# Fitting a nanobody to a ChsH2 zinc ribbon protein

The surface this nanobody covers takes in an N-terminal helix, a proline-containing loop and several strands, with hydrophobic patches set among charged side chains. It belongs to a ChsH2 rubredoxin-like zinc ribbon domain-containing protein from Bacillota. Every structure and effect on binding described here is computed rather than measured.

Target sequence: MAIKLEKVVEKFYLSLEEGKIMGRKCPKCGNVEFPPVYACNECGNYETEWYEISGKAKLHSIVLPAALSSKPEYKKMGKFAYGEVELEEGTRLNAVVRGISKKNRAELTEKLPLNIHASIIDRDGGFKTVVFDPDEE

Starting nanobody: QVQLQESGGGLVQPGGSLRLSCAASGSDLFIANVGWYRQAPGKQREPVAISRTGRPPNYAEPVKGRFTISRDNAQNKVYLQMNSLKPEDTAVYYCWLFDTFDGSESWGQGTQVTVSS

Predicted starting complex, target first:
């Protein structure tokens, strides 16, 4: 049964309140979408299913955000960068990765790919979101 | 707040080309999923080309090989190059953005593309 995008977004954020990070899995081709969408990006199937991602991932690149980023939450997160992320499920996305700054970027880049994990954080308006943090080695 | 502004629509003869542009503000394209949808009169809005972060673009079957989505993350712009246009491509084209950090979905106001002789 096809699901509308607004319901996908609603359930995703409500699930974060319960500590669950939800994506959508395509039963036709097995692809896992994250963030969740209403149709499979690989095969176009609209009858995807809710799937809880493990949160385990790898970081493949580090991109420092532009100085003109205006999101209020960025000011509260401490040091972070953007990066190309590969979930344990094989899903690729670009995301926020904390604990990376101009001071340690070169060192961390030499260690790529880094093991990272998804974390749920608070954002403005009382909602939650997902960022990634490096695993401790 | 995310804002999207499309441009580049117009009248074109069959076989012609157009390039649509979408300027985004309030979201970094690097961490956004973006795309183009279209809606012809009397039909539902349908995806045309979707660019998700970390992945190759996906295209609707009727436009594969003729349309190309691209991004300029530095200028925060999304493009749709439409070649070999056909009358059935006539529609209002909407820029779409999903900010993966704050979970917001945003749409532009649309730009009309008309393909006729």
């Amino acid at each position: 049964m096809a699901i509308k995008l607004e319901k996908v977004v609603e359930k995703f954020y409500l699930s974060l309140e319960e500590g669950k990070i939800m994506g959508r899995k395509c039963p036709k081709c097995g692809n896992v979408e994250f963030p969740p969408v209403y149709a499979c990006n690989e095969c176009g199937n609209y009858e995807t299913e809710w799937y809880e991602i493990s949160g385990k991932a790898k970081l493949h690149s580090i991109v420092l955000p532009a100085a003109l980023s205006s999101k209020p939450e960025y000011k509260k997160m401490g040091k972070f960068a953007y990066g190309e992320v590969e979930l344990e499920e094989g899903t690729r996305l670009n995301a926020v990765v904390r604990g990376i700054s101009k001071k340690n970027r070169a060192e961390l880049t030499e260690k790529l790919p880094l093991n990272i994990h998804a974390s749920i954080i608070d954002r403005d308006g009382g909602f939650k979101t997902v960022v990634f943090d490096p695993d401790e080695e | 707040q995310v804002q999207l502004q499309e441009s580049g629509g117009g009248l074109v003869q069959p076989g012609g080309s157009l390039r649509l542009s979408c300027a985004a503000s309030g979201s970094d394209l690097f961490i956004a999923n973006v795309g183009w949808y279209r809606q012809a009169p009397g039909k539902q809005r349908e995806p045309v080309a979707i660019s998700r972060t970390g992945r190759p673009p996906n295209y609707a079957e009727p436009v594969k090989g003729r349309f190309t989505i691209s991004r300029d993350n530095a200028q925060n712009k999304v493009y749709l190059q439409m070649n070999s246009l056909k009358p059935e491509d006539t529609a209002v084209y909407y820029c779409w953005l999903f900010d993966t950090f704050d979970g917001s979905e945003s749409w532009g106001q649309g730009t009309q593309v008309t393909v006729s002789s």

Residues are numbered sequentially along each chain, without an antibody numbering scheme. All mutations are made in the binder, each on the best version so far, called the working design.

## CDR2 against the strands and neighbouring loop

Binder Gly54 only grazes target Arg92, Leu93 and Asn94. Where does the G54A design stand relative to the starting nanobody?

Ahead of it in predicted binding, so G54A is carried forward. Ala54 rests against target Glu84, Arg92 and Leu93, and its methyl group probably fills space that glycine leaves empty.

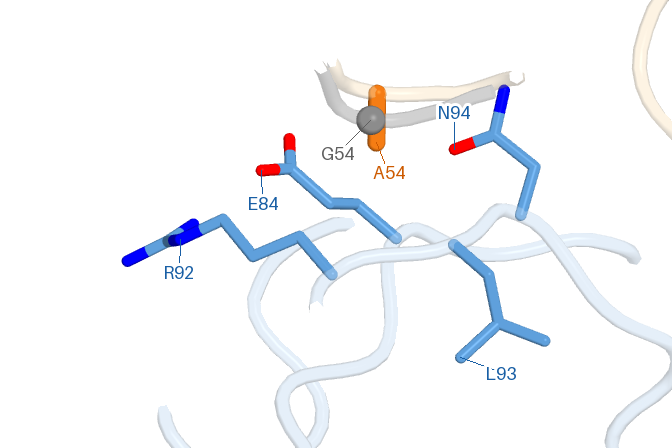
G54A is shown beside target Glu84, Arg92, Leu93 and Asn94, with the old side chain gray, the new one orange and target residues blue. These views use one predicted model apiece and draw its polar contacts as dashes; a bond that most other predictions lack is treated as absent in the text.

Binder Arg52 forms a salt bridge with target Glu33 and lies against target Val37 and Asn41. If R52P is introduced, does binding go down?

No, it is predicted to hold steady, and the working design keeps Arg52. Proline only brushes target Asn41, while binder Arg55 gains a hydrogen bond to the target backbone and loses a salt bridge. The charge at position 52 appears dispensable.

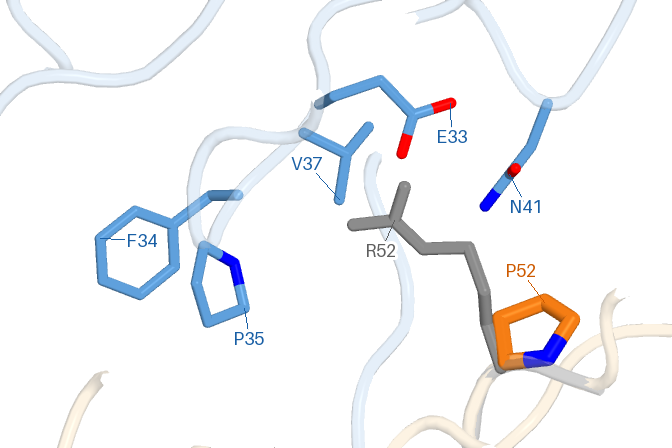
R52P is shown with target Glu33, Pro35, Val37 and Asn41.

Binder Thr53 sits against target Asn94 and hydrogen-bonds to its backbone. Is the T53D design likely to gain or lose affinity?

It is predicted to lose a great deal, and Thr53 stays. No reliable bound arrangement emerges, so the new contacts are unknown. One possible cause is the cost of burying a charged carboxylate where a neutral hydroxyl meets the target backbone.

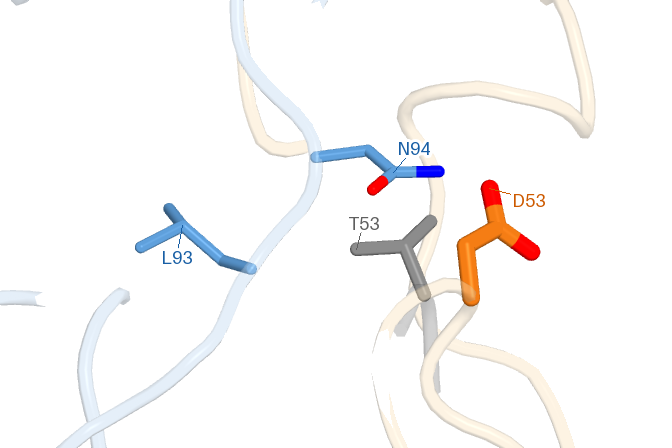
T53D is shown with target Leu93 and Asn94.

While binder Thr53 bonds to target Asn94, binder Asp99 in CDR3 forms a salt bridge with target Lys71. Would T53I and D99M together hurt how the binder sticks?

Yes, they are predicted to hurt badly, and neither is kept. The modelled complex is again too uncertain to read. Isoleucine lacks the hydroxyl and methionine lacks the charge, so either mutation, or both, could be responsible.

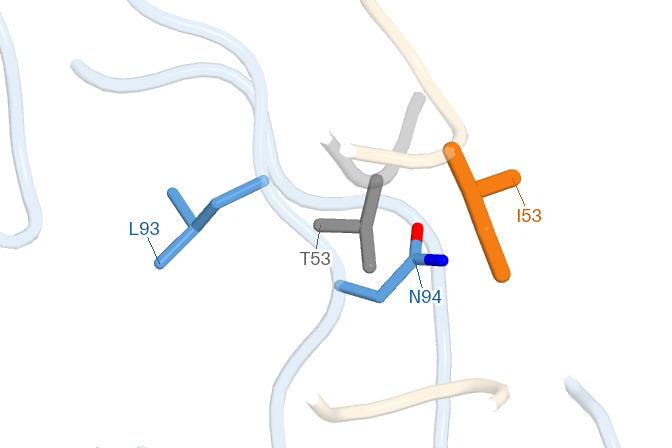
T53I is shown beside target Leu93 and Asn94.

Binder Arg55 makes salt bridges with target Glu33 and Glu42 and touches target Asn41 and Arg92. How does R55N rate as a modification?

Very harmful to predicted binding, so Arg55 remains. Asn55 hydrogen-bonds to the backbone of target Arg92, but both salt bridges are gone. This acidic patch seems to call for a long, positively charged side chain.

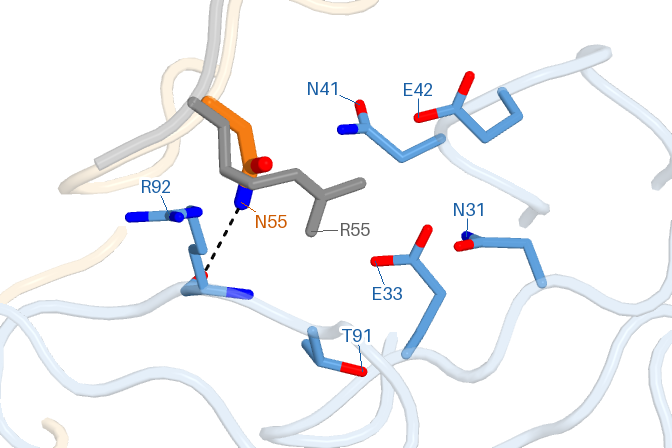
R55N is shown with target Glu33, Asn41, Glu42 and Arg92.

## The N-terminal helix and the edge of CDR1

Binder Asn33 in CDR1 just reaches target Pro35, and binder Glu105 in CDR3 leans on target Leu5. After N33D and E105V, does the nanobody bind more or less avidly?

More avidly, by prediction, and both mutations join the working design. Asp33 still only skims target Pro35, whereas Val105 contacts both Leu5 and Val9 on the target helix. Binder Arg55 also gains hydrogen bonds to the backbone of target Phe34 and Arg92, while losing its bridge to target Glu42. Valine plausibly suits the hydrophobic helix face better than glutamate, but the gain cannot be assigned to either mutation alone.

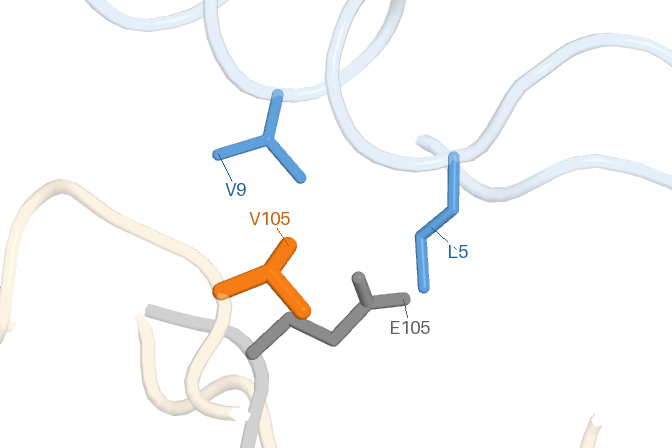
E105V is shown with target Leu5 and Val9.

## The tip of CDR3 and the flank of CDR2

Binder Phe101 nestles among target Lys71, Glu73, Tyr74, Met77, Arg123, Thr129 and Val131, and its backbone hydrogen-bonds to two of them, Arg123 and Thr129. Where does F101Y stand relative to the working design?

About level in predicted binding, so Phe101 stays. Tyrosine keeps most of the packing and adds a hydrogen bond to target Glu73, but loses contact with target Arg123. These changes may roughly cancel.

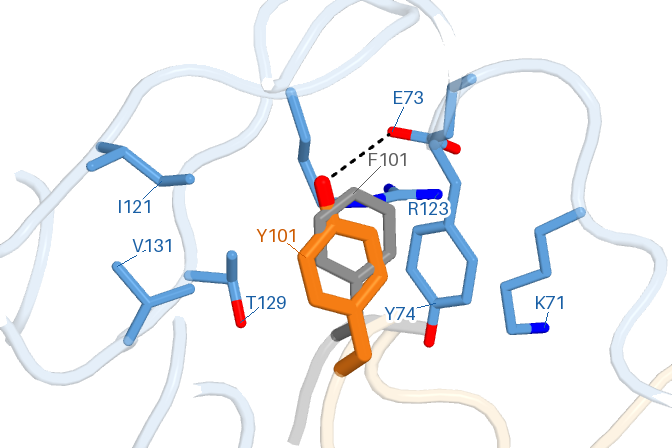
F101Y is shown with target Glu73, Tyr74, Arg123, Thr129 and Val131.

The same binder ring lies against target Tyr74, Met77 and Val131, among others. If F101S is introduced, does binding go down?

Yes, predicted binding drops, and the mutation is set aside. Serine touches and hydrogen-bonds to target Tyr74 but gives up the rest of the pocket. Together with the tyrosine result, this suggests that filling the pocket matters more than adding a polar contact.

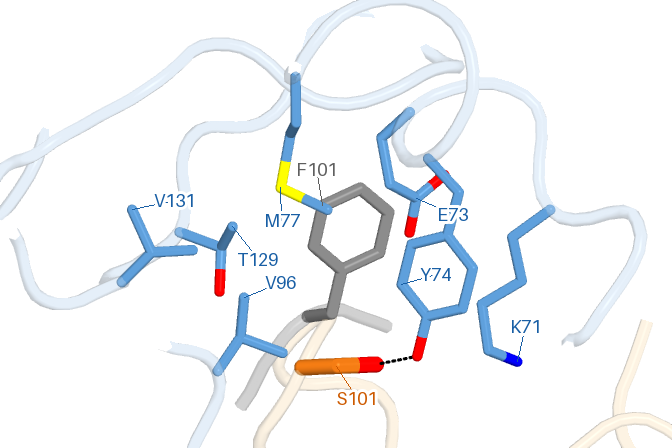
F101S is shown with target Tyr74, Met77, Val96, Thr129 and Val131.

Binder Arg52 now hydrogen-bonds to the backbone of target Pro35, besides contacting target Glu33, Val37 and Asn41. Is the R52F design likely to gain or lose affinity?

A large loss is expected, and Arg52 is retained. Phenylalanine still meets target Val37 and Asn41 but makes neither polar interaction, and binder Arg55 loses its hydrogen bonds to the target backbone. Since proline is tolerated here, lost charge is an unlikely explanation by itself. The broad, rigid ring may instead displace CDR2.

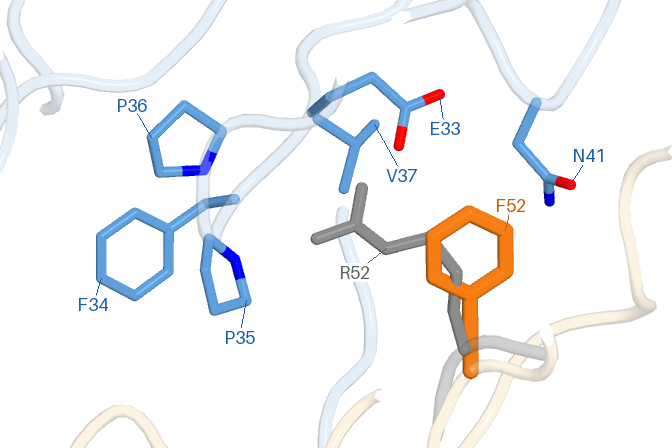
R52F is shown with target Glu33, Pro35, Val37 and Asn41.

## CDR3 beside target Tyr13

Binder Asp102 forms a salt bridge with target Lys71, and its backbone hydrogen-bonds to target Arg123. Would D102E hurt how the binder sticks?

No, it is predicted to help, and Glu102 enters the working design. Yet it makes only glancing contact with target Tyr13, Tyr74 and Phe127. Binder Asp99 and Phe101 also let go of target Lys71, while binder Asp28 picks up target Leu68. These contacts do not explain the gain.

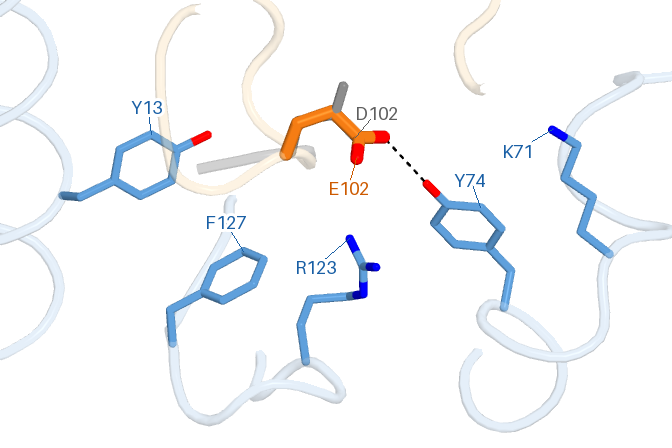
D102E is shown with target Tyr13, Lys71, Tyr74, Arg123 and Phe127.

Binder Gly103 hydrogen-bonds through its backbone to target Tyr13. How does G103F rate as a modification?

Harmful to computed binding, so glycine stays. Phe103 keeps the hydrogen bond and presses against target Phe12, Tyr13, Pro35 and Pro36. However, the binder's framework residues Tyr37 and Pro47 lose contact with target Tyr38. Making room for the ring may shift the nanobody, costing more than the local packing earns.

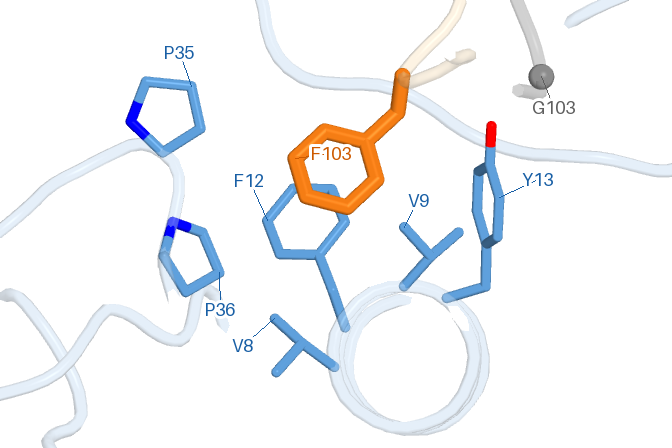
G103F is shown near target Phe12, Tyr13, Pro35 and Pro36, with the old binder laid onto the new pose.

Binder Ser104 lies at the fringe of target Val9 and Tyr13. After S104D, does the nanobody bind more or less avidly?

Apparently neither: modelled binding is about the same, and Ser104 remains. Aspartate is just as loosely placed beside those residues, probably too peripheral for its charge to matter.

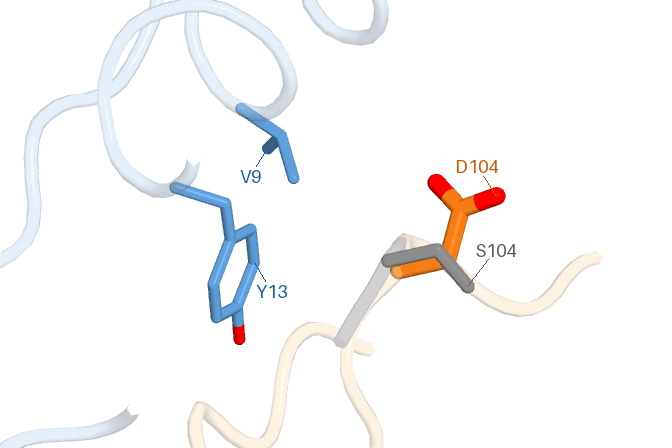
S104D is shown with target Val9 and Tyr13.

## Around target Pro35 and Asn94

Binder Arg52 still contacts target Glu33, Pro35, Val37 and Asn41. Where does R52V stand relative to the working design?

Level with it in predicted binding, and the working design is unchanged. Valine touches only target Asn41, and binder Arg55 loses its bond to target Phe34 but keeps the one to target Arg92. Like proline, valine may be compact enough to avoid the disturbance inferred for phenylalanine.

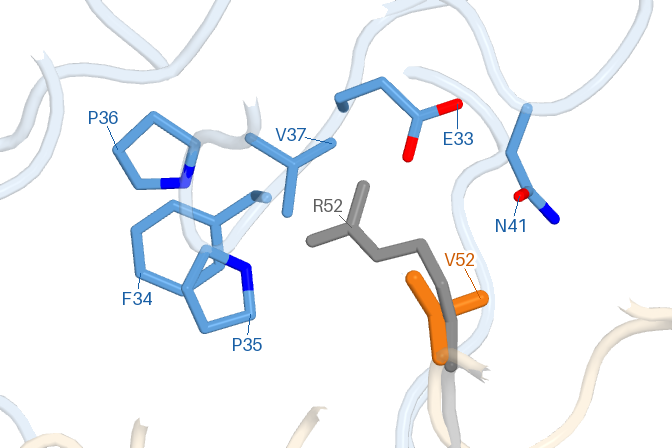
R52V is shown with target Glu33, Phe34, Pro35, Val37 and Asn41.

Binder Thr53 retains its hydrogen bond to the backbone of target Asn94. If T53Y is introduced, does binding go down?

Yes, it is predicted to fall sharply, so threonine stays. Tyrosine hydrogen-bonds to target Glu84 and lies on target Leu93 and Asn94, but the backbone bond disappears, as does the packing of binder Ala54. Every replacement tried is consistent with a snug site suited to a small, neutral, hydroxyl-bearing side chain.

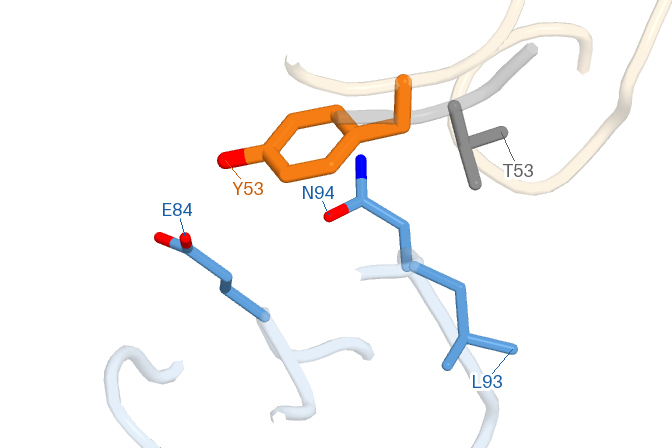
T53Y is shown with target Glu84, Leu93 and Asn94.

Binder Asp33 grazes target Pro35. Binder Thr100 in CDR3 rests on target Phe12 and Pro35 and hydrogen-bonds with target Tyr13, Thr129 and Val130. Is a design with D33R and T100S likely to gain or lose affinity?

It is expected to lose heavily, and neither mutation is kept. Arg33 forms a salt bridge with target Glu33 and contacts target Pro35 and Val37, while Ser100 loses target Phe12 and Val130. A third arginine near binder Arg52 and Arg55 may crowd the site, or threonine's methyl group may be missed. This design cannot separate the two effects.

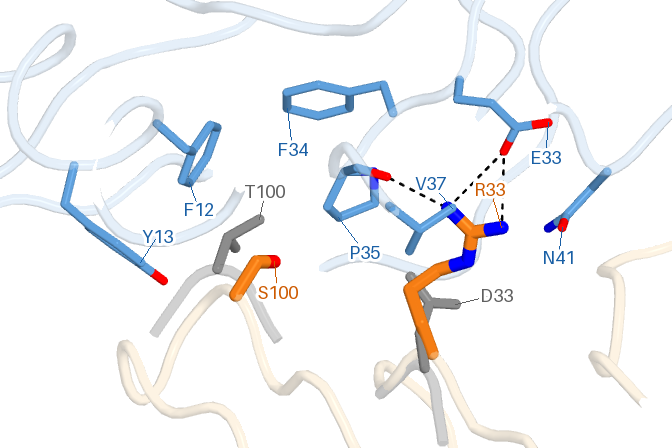
T100S and D33R are shown with target Phe12, Tyr13, Glu33, Pro35 and Val37.

## The whole interface

The best design carries N33D, G54A, D102E and E105V, and its predicted binding is far better than that of the starting nanobody.

Final sequence: QVQLQESGGGLVQPGGSLRLSCAASGSDLFIADVGWYRQAPGKQREPVAISRTARPPNYAEPVKGRFTISRDNAQNKVYLQMNSLKPEDTAVYYCWLFDTFEGSVSWGQGTQVTVSS

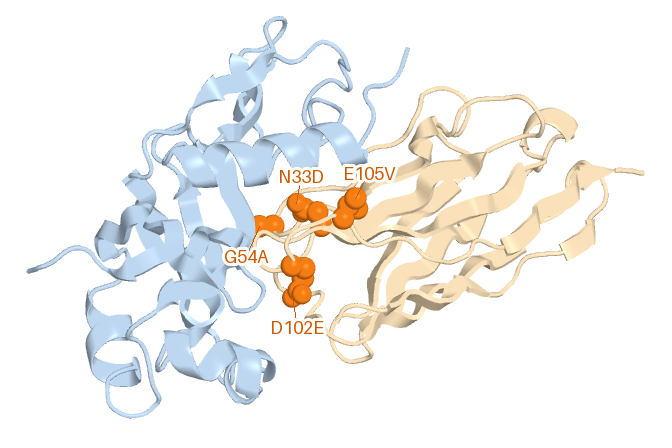
The final complex is shown with the target pale blue, the binder pale orange and side chains that differ from the start as orange spheres.

In the binder's CDR2, the predictions favor threonine at 53 to bond with the target backbone, alanine at 54 for close packing, and arginine at 55 facing target Glu33. In CDR3, they favor an aromatic ring at 101, glycine at 103 and, for unclear reasons, glutamate at 102. Hydrophobic Val105 against the target helix is supported only together with binder Asp33. Binder Thr100 is worth keeping, though that evidence also comes from a double mutation.

Binder position 52 tolerates compact side chains, and 104 accepts aspartate. The predictions argue against bulky rings at 52, 53 and 103, a negative charge at 53, a short neutral residue at 55 and a small polar one at 101. New contacts appear most useful when they leave the rest of the interface seated.